The surface this nanobody covers on its target, a bacterial 4,5-dioxygenase, is made of beta strands and the loops and helices beside them. It is chemically mixed, with arginines, aspartates and histidines lying among hydrophobic side chains. All structures and outcomes here are computed rather than measured, so read every effect on binding as a prediction.

Target sequence: MKEIKRPVNSHKAYHAHVYYEQETLEFASKLCKEAGDKFNLRVGRTHEALVGPHQKWSCQITFGSKDFDKLVSWLEQNRKELTVLIHALSGNDLEDHTIYAYWLGDSVELDISMFSEIQ

Starting nanobody: EVQLVESGGGVVQPGGSLRLSCAASGFTFSMYAMSWVRQAPGKGPEWVSSIDNEGDTTLYADSVKGRFTISRDNSKNTLYLQMNSLRPEDTALYYCARDLLMGKNGPDLGYLDHSSQGTLVTVSS

Predicted complex (target, then binder):
Amino acid sequence: MKEIKRPVNSHKAYHAHVYYEQETLEFASKLCKEAGDKFNLRVGRTHEALVGPHQKWSCQITFGSKDFDKLVSWLEQNRKELTVLIHALSGNDLEDHTIYAYWLGDSVELDISMFSEIQ
Amino acid sequence: EVQLVESGGGVVQPGGSLRLSCAASGFTFSMYAMSWVRQAPGKGPEWVSSIDNEGDTTLYADSVKGRFTISRDNSKNTLYLQMNSLRPEDTALYYCARDLLMGKNGPDLGYLDHSSQGTLVTVSS
């Protein structure tokens, strides 16, 4: 049986990244805005270009441990077919995007080459 | 390793201006919100201002709103605080910090995971 890594609320702060394409941009934008309004969370731009390690267009939601259980459950129920990355903010960017990265839906390859363990 | 190095402090007369800079290294600066915090002699830390990772949202403590402006230049990995109309009560050690969570209605100091050493701002009366 294949073990699937589940979201674990063991850190103080997190990002959620909702991934989308041109056809799903409007839905993703509404989803992120709704999450921000419902849970009083900061929501970033609805990007229409690749940013950071993300290899699809994305929108970022920033949240803390107190909102983790509510937000993660809500995203799972409302994201439909969209992939959502949830990662910790532990102080180590590489670990945040590998060890402390959790996927709702099919995973998306991340460009982690930018996260040098030294420097 | 995460490093934050601030500069621009000094002594200024009431009504004067100063610009603080904070140079960041050892992490991907453009992925993090940043905050300015000050600590007056004998007092606890007081949040001053925050800016999100993309520079789109800025927040200010009521005590500095309208007088201070936070900004960032992600191409130079540098955070700024422009302080105008300075008052004696602005006298403090000012430091910048990486902010893991920038709340919609204000920051929580418990989410600042790294901070600079601080630069002294003295507003003489």
């Amino acid at each position: 049986m294949k073990e699937i890594k589940r979201p674990v609320n063991s850190h103080k702060a997190y990002h959620a990244h909702v991934y989308y394409e041109q056809e799903t941009l409007e839905f993703a934008s509404k989803l992120c805005k709704e999450a921000g309004d419902k849970f009083n969370l900061r929501v970033g731009r609805t990007h229409e270009a690749l940013v950071g390690p993300h290899q699809k267009w994305s929108c970022q939601i920033t949240f803390g441990s107190k909102d983790f259980d509510k937000l993660v459950s809500w995203l799972e129920q409302n994201r439909k077919e969209l992939t959502v990355l949830i990662h910790a903010l532990s102080g180590n960017d590489l670990e945040d995007h590998t060890i402390y990265a959790y996927w709702l839906g099919d995973s998306v390859e991340l460009d982690i080459s930018m996260f040098s363990e030294i420097q | 390793e995460v490093q934050l190095v601030e500069s621009g402090g000094g002594v200024v007369q009431p009504g004067g201006s100063l610009r603080l800079s904070c140079a960041a290294s050892g992490f991907t600066f453009s992925m993090y919100a940043m905050s300015w915090v000050r600590q007056a002699p004998g007092k606890g830390p007081e949040w001053v201002s925050s800016i999100d990772n993309e520079g789109d949202t800025t927040l200010y403590a009521d005590s500095v709103k309208g007088r201070f402006t936070i900004s960032r230049d992600n191409s130079k990995n540098t955070l700024y605080l422009q302080m105008n109309s300075l008052r004696p009560e602005d006298t403090a050690l000012y430091y910048c910090a990486r902010d893991l969570l920038m709340g919609k209605n204000g920051p929580d100091l418990g989410y600042l995971d790294h901070s600079s050493q601080g630069t002294l701002v003295t507003v003489s009366s």

Numbering runs sequentially along each chain and follows no antibody scheme. In the binder's CDR1, M31 rests against target F115 and Y32 hydrogen-bonds to target D93. CDR2 is acidic and faces the target's arginines: binder D52 forms a salt bridge with R42, while binder E54 and D56 both pair with R45. In CDR3, L100 lies against target A13 and L89, L101 against T62 and F63, and M102 against R42. Binder K104 pairs with target D37, and binder G110 and Y111 meet target K12. Each step mutates the parent sequence, meaning the best design so far, and is judged against it.

The thing to know about M102Y is that it is predicted to weaken the interaction with the target. The CDR3 methionine lies along target R42, and the tyrosine does the same, while neighboring binder L101 gains a contact with target G64. These contacts do not explain the decline, though a flexible methionine may follow the arginine's shape better than a rigid ring can. M102 stays.

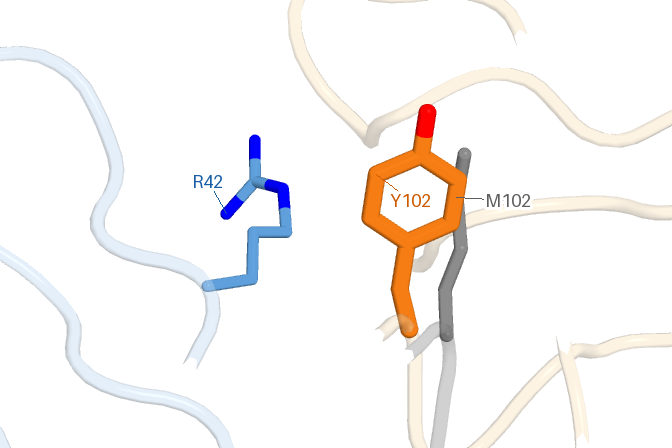
M102Y beside target R42, with the old side chain in gray, the new one in orange and the target in blue. Here and below, any dashes link polar atoms that lie close in one sampled model; the description keeps to bonds found in a majority of the models.

With E54Y in CDR2, the binder is predicted to perform like the parent sequence. The glutamate sits against target R45, forms a salt bridge with it and hydrogen-bonds to target H47. Tyrosine gives these up and sets its ring against H47, and binder N53 gains a hydrogen bond to target Q60. The exchange appears to be about even, which suggests that position 54 can do without its charge if other contacts replace it. The mutation is not carried forward.

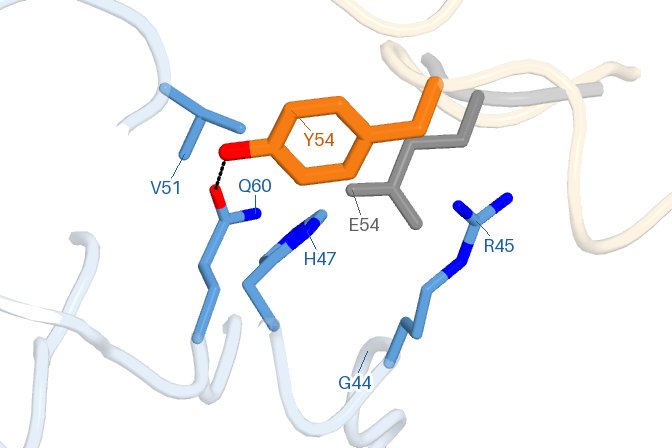
E54Y with target G44, R45, H47, V51 and Q60.

Our model suggests that G110N has little effect on recognition of the target. This CDR3 position hydrogen-bonds to target K12 through the backbone, and the bond is present with either glycine or asparagine. A main-chain interaction can survive a change of side chain as long as the loop keeps its shape, and the added amide finds no partner of its own on the target. G110 is retained.

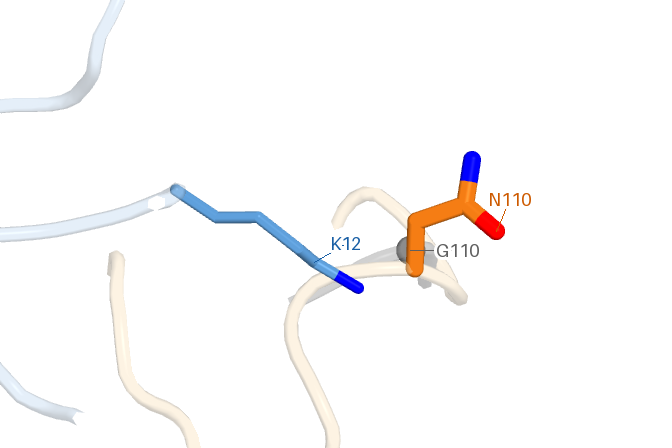
G110N beside target K12.

The thing to know about E54W is that it strengthens the modeled interaction. The salt bridge to target R45 and the hydrogen bond to H47 go, and the indole spreads across target G44, H47 and Q60. Binder N53 again gains its hydrogen bond to Q60. Since tyrosine brings that same bond without an improvement, the likelier source of the gain is the wider surface that tryptophan covers. The E54W design becomes the parent sequence.

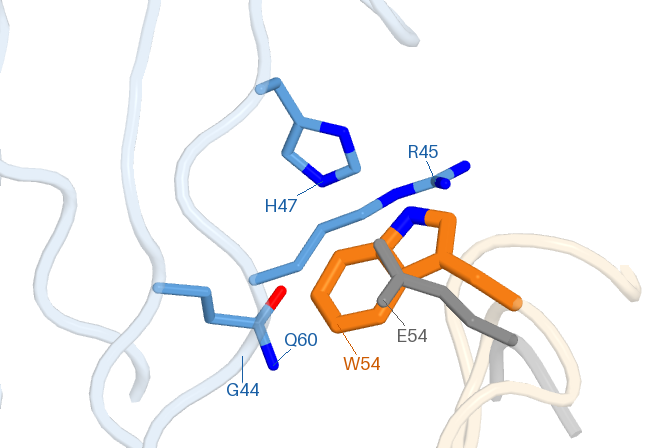
E54W with target G44, R45, H47 and Q60.

The next step assesses W54S; the binder is predicted to underperform the parent sequence by a wide margin. Serine makes no lasting contact with the target, so the packing against G44, H47 and Q60 disappears. The losses extend further: binder N53 loses its hydrogen bond to Q60, binder M31 loses a contact it has in the parent with target H97, and binder L100 comes away from target L89. With all three CDRs affected, a large side chain at 54 seems to help seat the whole nanobody. W54 stays.

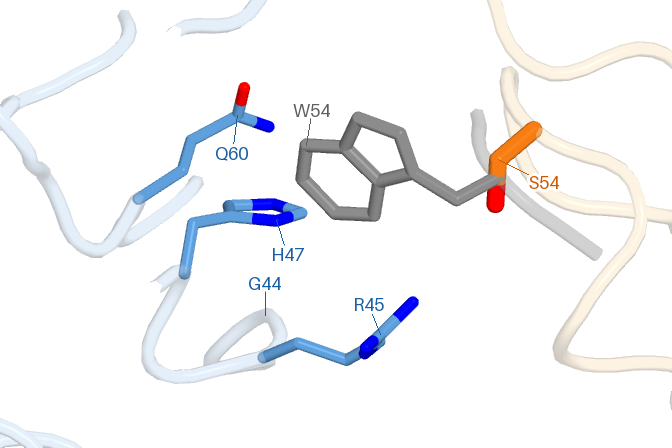
W54S with target G44, R45, H47 and Q60.

Our model suggests that D56S hinders recognition of the target. The CDR2 aspartate forms a salt bridge with target R45, whereas serine only grazes the arginine. With E54 already replaced, this mutation removes the remaining acidic partner of R45, and a short, neutral hydroxyl is probably a poor substitute. The parent keeps D56.

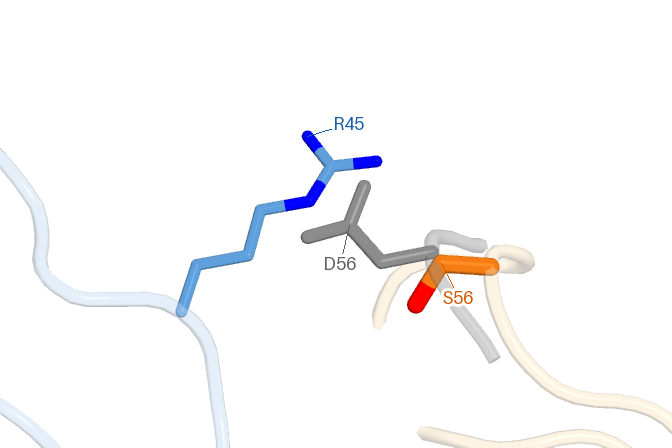
D56S beside target R45.

The thing to know about Y32T+D56W is that it is expected to weaken the interaction greatly. In the parent, Y32 of CDR1 both hydrogen-bonds to target D93 and leans against it, and binder D56 pairs with target R45. The double mutant cannot be placed reliably on the target, so there are no new contacts to interpret. Disturbing polar anchors in separate loops is a plausible cause, but the share of each mutation is unknown. Neither is kept.

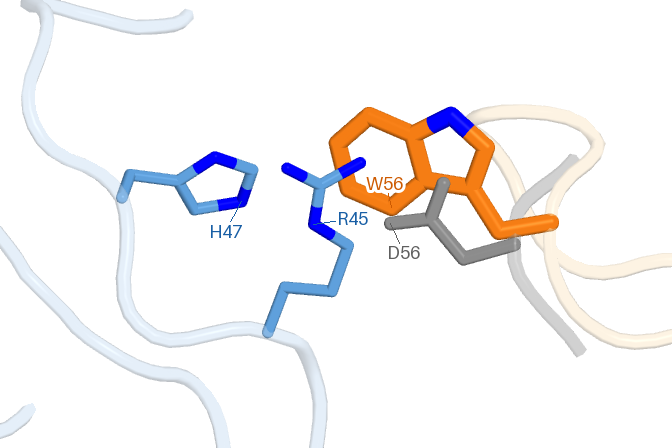
D56W, from Y32T+D56W, with target R45 and H47.

Carrying D56Q, the binder is predicted to fall short of the parent sequence. Glutamine is longer than aspartate and brushes target V43, G44 and R45, but it has no charge with which to form the salt bridge. Both a small and a longer neutral polar residue now do worse here, which points to the negative charge as the useful feature. D56 again stays.

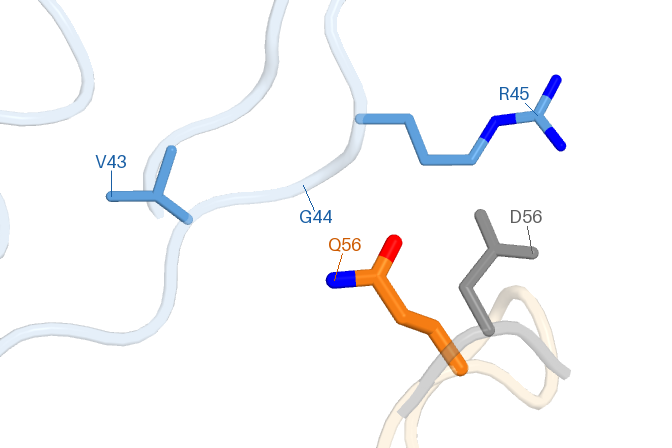
D56Q with target V43, G44 and R45.

Our model suggests that L101N leaves recognition of the target about where it is. The CDR3 leucine lies on the target's strand residues T62 and F63, and asparagine keeps only the F63 contact. The two side chains are similar in size and branching though very different in polarity, so fit may matter more than hydrophobicity at this spot. With no clear gain, L101 is retained.

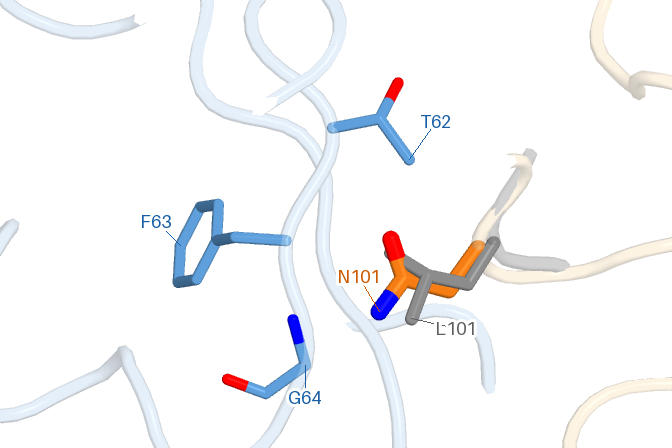
L101N with target T62, F63 and G64.

The thing to know about L101Y is that it weakens the predicted interaction. Tyrosine keeps the leucine's contacts with target T62 and F63 and extends to G64, so the contacts alone do not account for the result. Given that asparagine is tolerated, one reading is that this position suits a medium-sized side chain and takes a bulky ring only at some cost. The mutation is dropped.

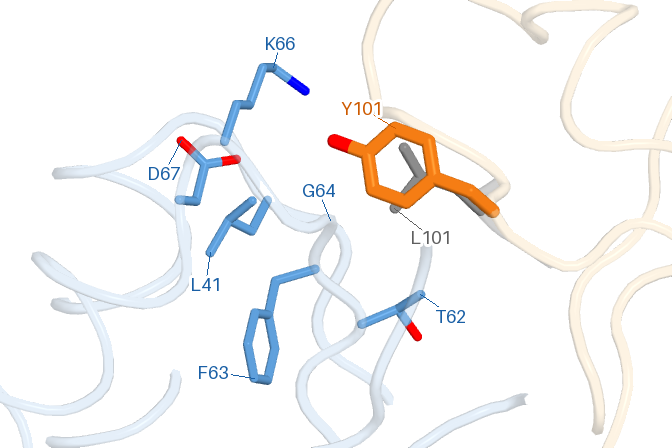
L101Y with target L41, T62, F63, G64, K66 and D67.

This step assesses D56W+G103Y; the binder is predicted to fall far below the parent sequence. In the parent, binder D56 pairs with target R45, and G103 in CDR3 makes a backbone hydrogen bond to target R42. The mutant yields no trustworthy bound arrangement. Tryptophan removes the charge at 56, and tyrosine may not fit a loop geometry that glycine allows. D56W is common to both designs that fail to settle on the target, which makes it a suspect, but it is not tested alone. Both mutations are discarded.

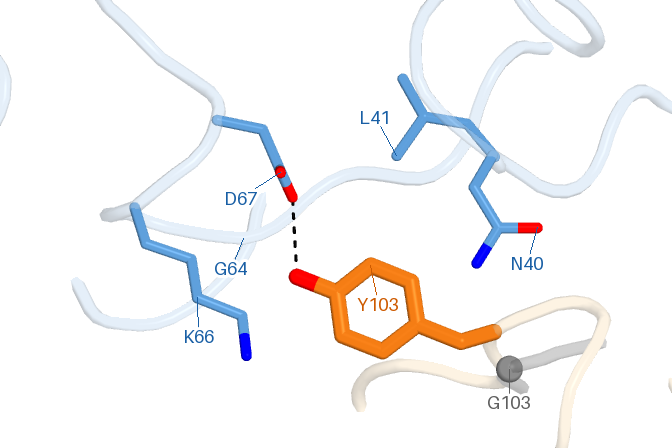
G103Y, from D56W+G103Y, with target N40, L41, G64, K66 and D67.

Our model suggests that M102I hinders recognition of the target. In the current parent, the methionine lies along target R42 and also makes a backbone hydrogen bond to it. Isoleucine loses the bond and keeps only a glancing contact. Its branch next to the main chain may shift the loop, and together with the tyrosine result this suggests that R42 is best met by a long, unbranched, flexible side chain. M102 stays.

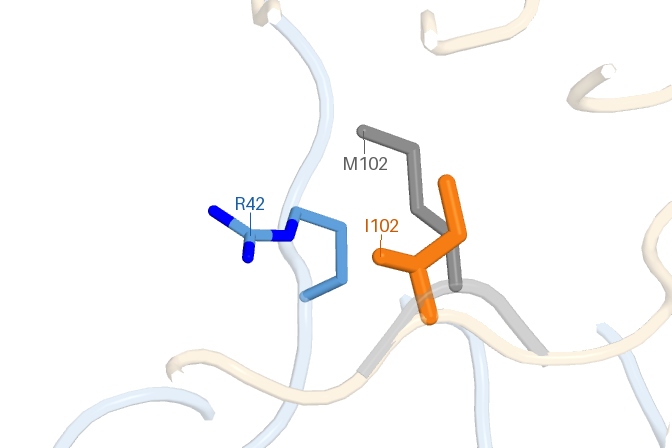
M102I beside target R42.

The thing to know about D56N+L101M is that it sharply weakens the computed interaction. Asparagine still rests against target R45 but forms no salt bridge. Methionine keeps the leucine's contacts with target T62 and F63, while adjacent binder L100 loses target L89. The missing charge fits the other results at 56, yet the drop is larger than for D56S or D56Q, so a disturbance of CDR3 may contribute as well. The two effects cannot be separated, and neither mutation is kept.

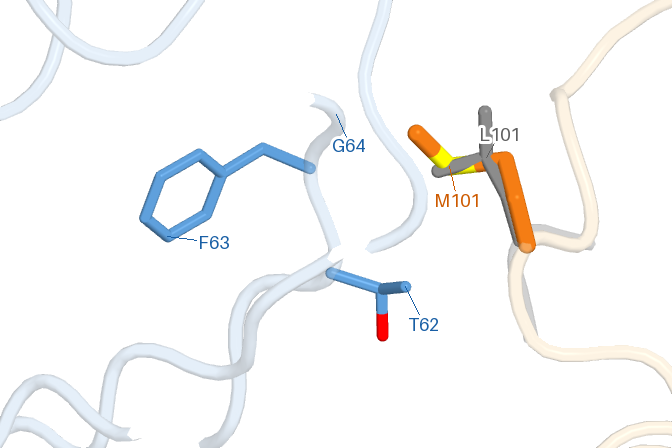
L101M, from D56N+L101M, with target T62, F63 and G64.

With M31I in CDR1, the binder is predicted to outperform the parent sequence. Methionine sits against target H97 and F115, whereas isoleucine makes only light contact with H15, D93, H97 and F115. Nearby, binder T28 now settles against F115. The contacts of residue 31 itself do not explain the gain; the shorter, stiffer side chain may let the surrounding loop lie better on the target. M31I joins E54W in the parent sequence.

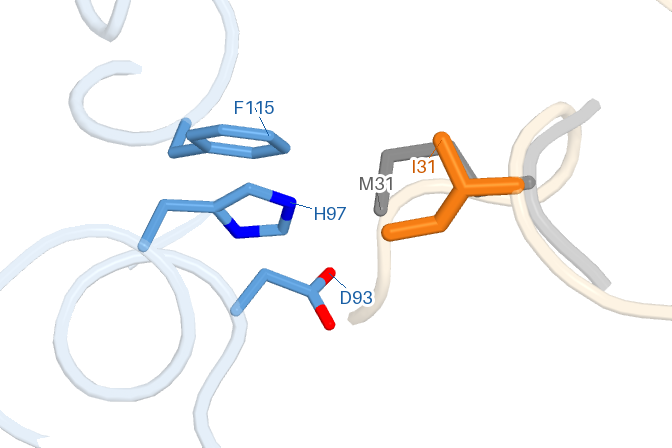
M31I with target D93, H97 and F115.

Our model suggests that S30L+W54Y enhances recognition of the target. In CDR1, S30 has no persistent target contact, and leucine just reaches target G52. In CDR2, the ring at 54 keeps target H47 and trades G44 and Q60 for V51, so both new residues approach the same target loop. Binder T57, L59 and K104 also gain packing against target R42, which may reflect a slightly different seating of the nanobody. Neither mutation can take the credit alone. Tyrosine at 54 only matches glutamate in the starting background, so either the leucine supplies the gain or the tyrosine's value depends on the changes in CDR1. Both mutations are carried forward.

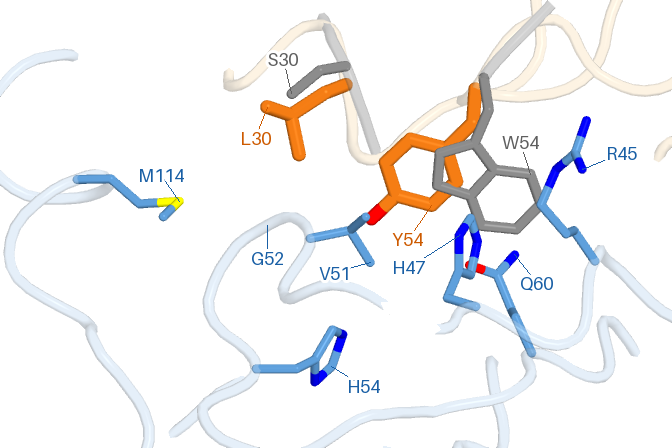
S30L+W54Y with target R45, H47, V51, G52, H54, Q60 and M114.

The best design overall is S30L+M31I+E54Y relative to the start. It is predicted to bind far better than the starting nanobody, and its interface is modeled with confidence.

Final sequence: EVQLVESGGGVVQPGGSLRLSCAASGFTFLIYAMSWVRQAPGKGPEWVSSIDNYGDTTLYADSVKGRFTISRDNSKNTLYLQMNSLRPEDTALYYCARDLLMGKNGPDLGYLDHSSQGTLVTVSS

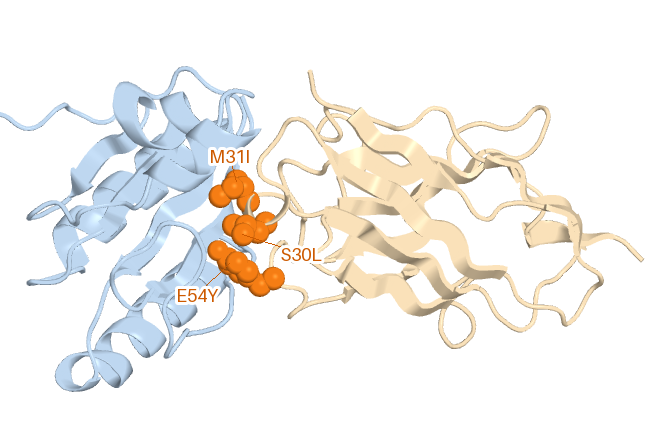
The whole final complex, with the target in pale blue, the binder in pale orange and the side chains of S30L+M31I+E54Y as orange spheres.

The predictions favor a binder that treats the target's R42 and R45 differently. Target R45 is best served by a negative charge at binder position 56, where every design lacking the aspartate does worse. Target R42 is enclosed by binder T57, L59, M102 and K104 and held by backbone hydrogen bonds from residues 102 to 104. Flexible methionine is preferred at 102 over tyrosine or isoleucine, and glycine is the cautious choice at 103. Position 54 favors an aromatic ring against target H47, accompanied by a hydrogen bond from binder N53 to target Q60.

In CDR1, the favored arrangement has isoleucine at 31 against target F115, with binder T28 and Y32 hydrogen-bonding to target D93; leucine at 30 is supported only in combination with Y54. In CDR3, position 101 suits a medium-sized side chain on target F63, either leucine or asparagine, and position 110 keeps its backbone bond to target K12 as glycine or asparagine. Binder L100 and Y111 add packing on target L89 and on K12 and A13, respectively, though neither is varied here. The predictions argue against neutralizing 56, shrinking 54 to serine, and putting tyrosine at 101 or 102, even where the larger ring appears to add contact.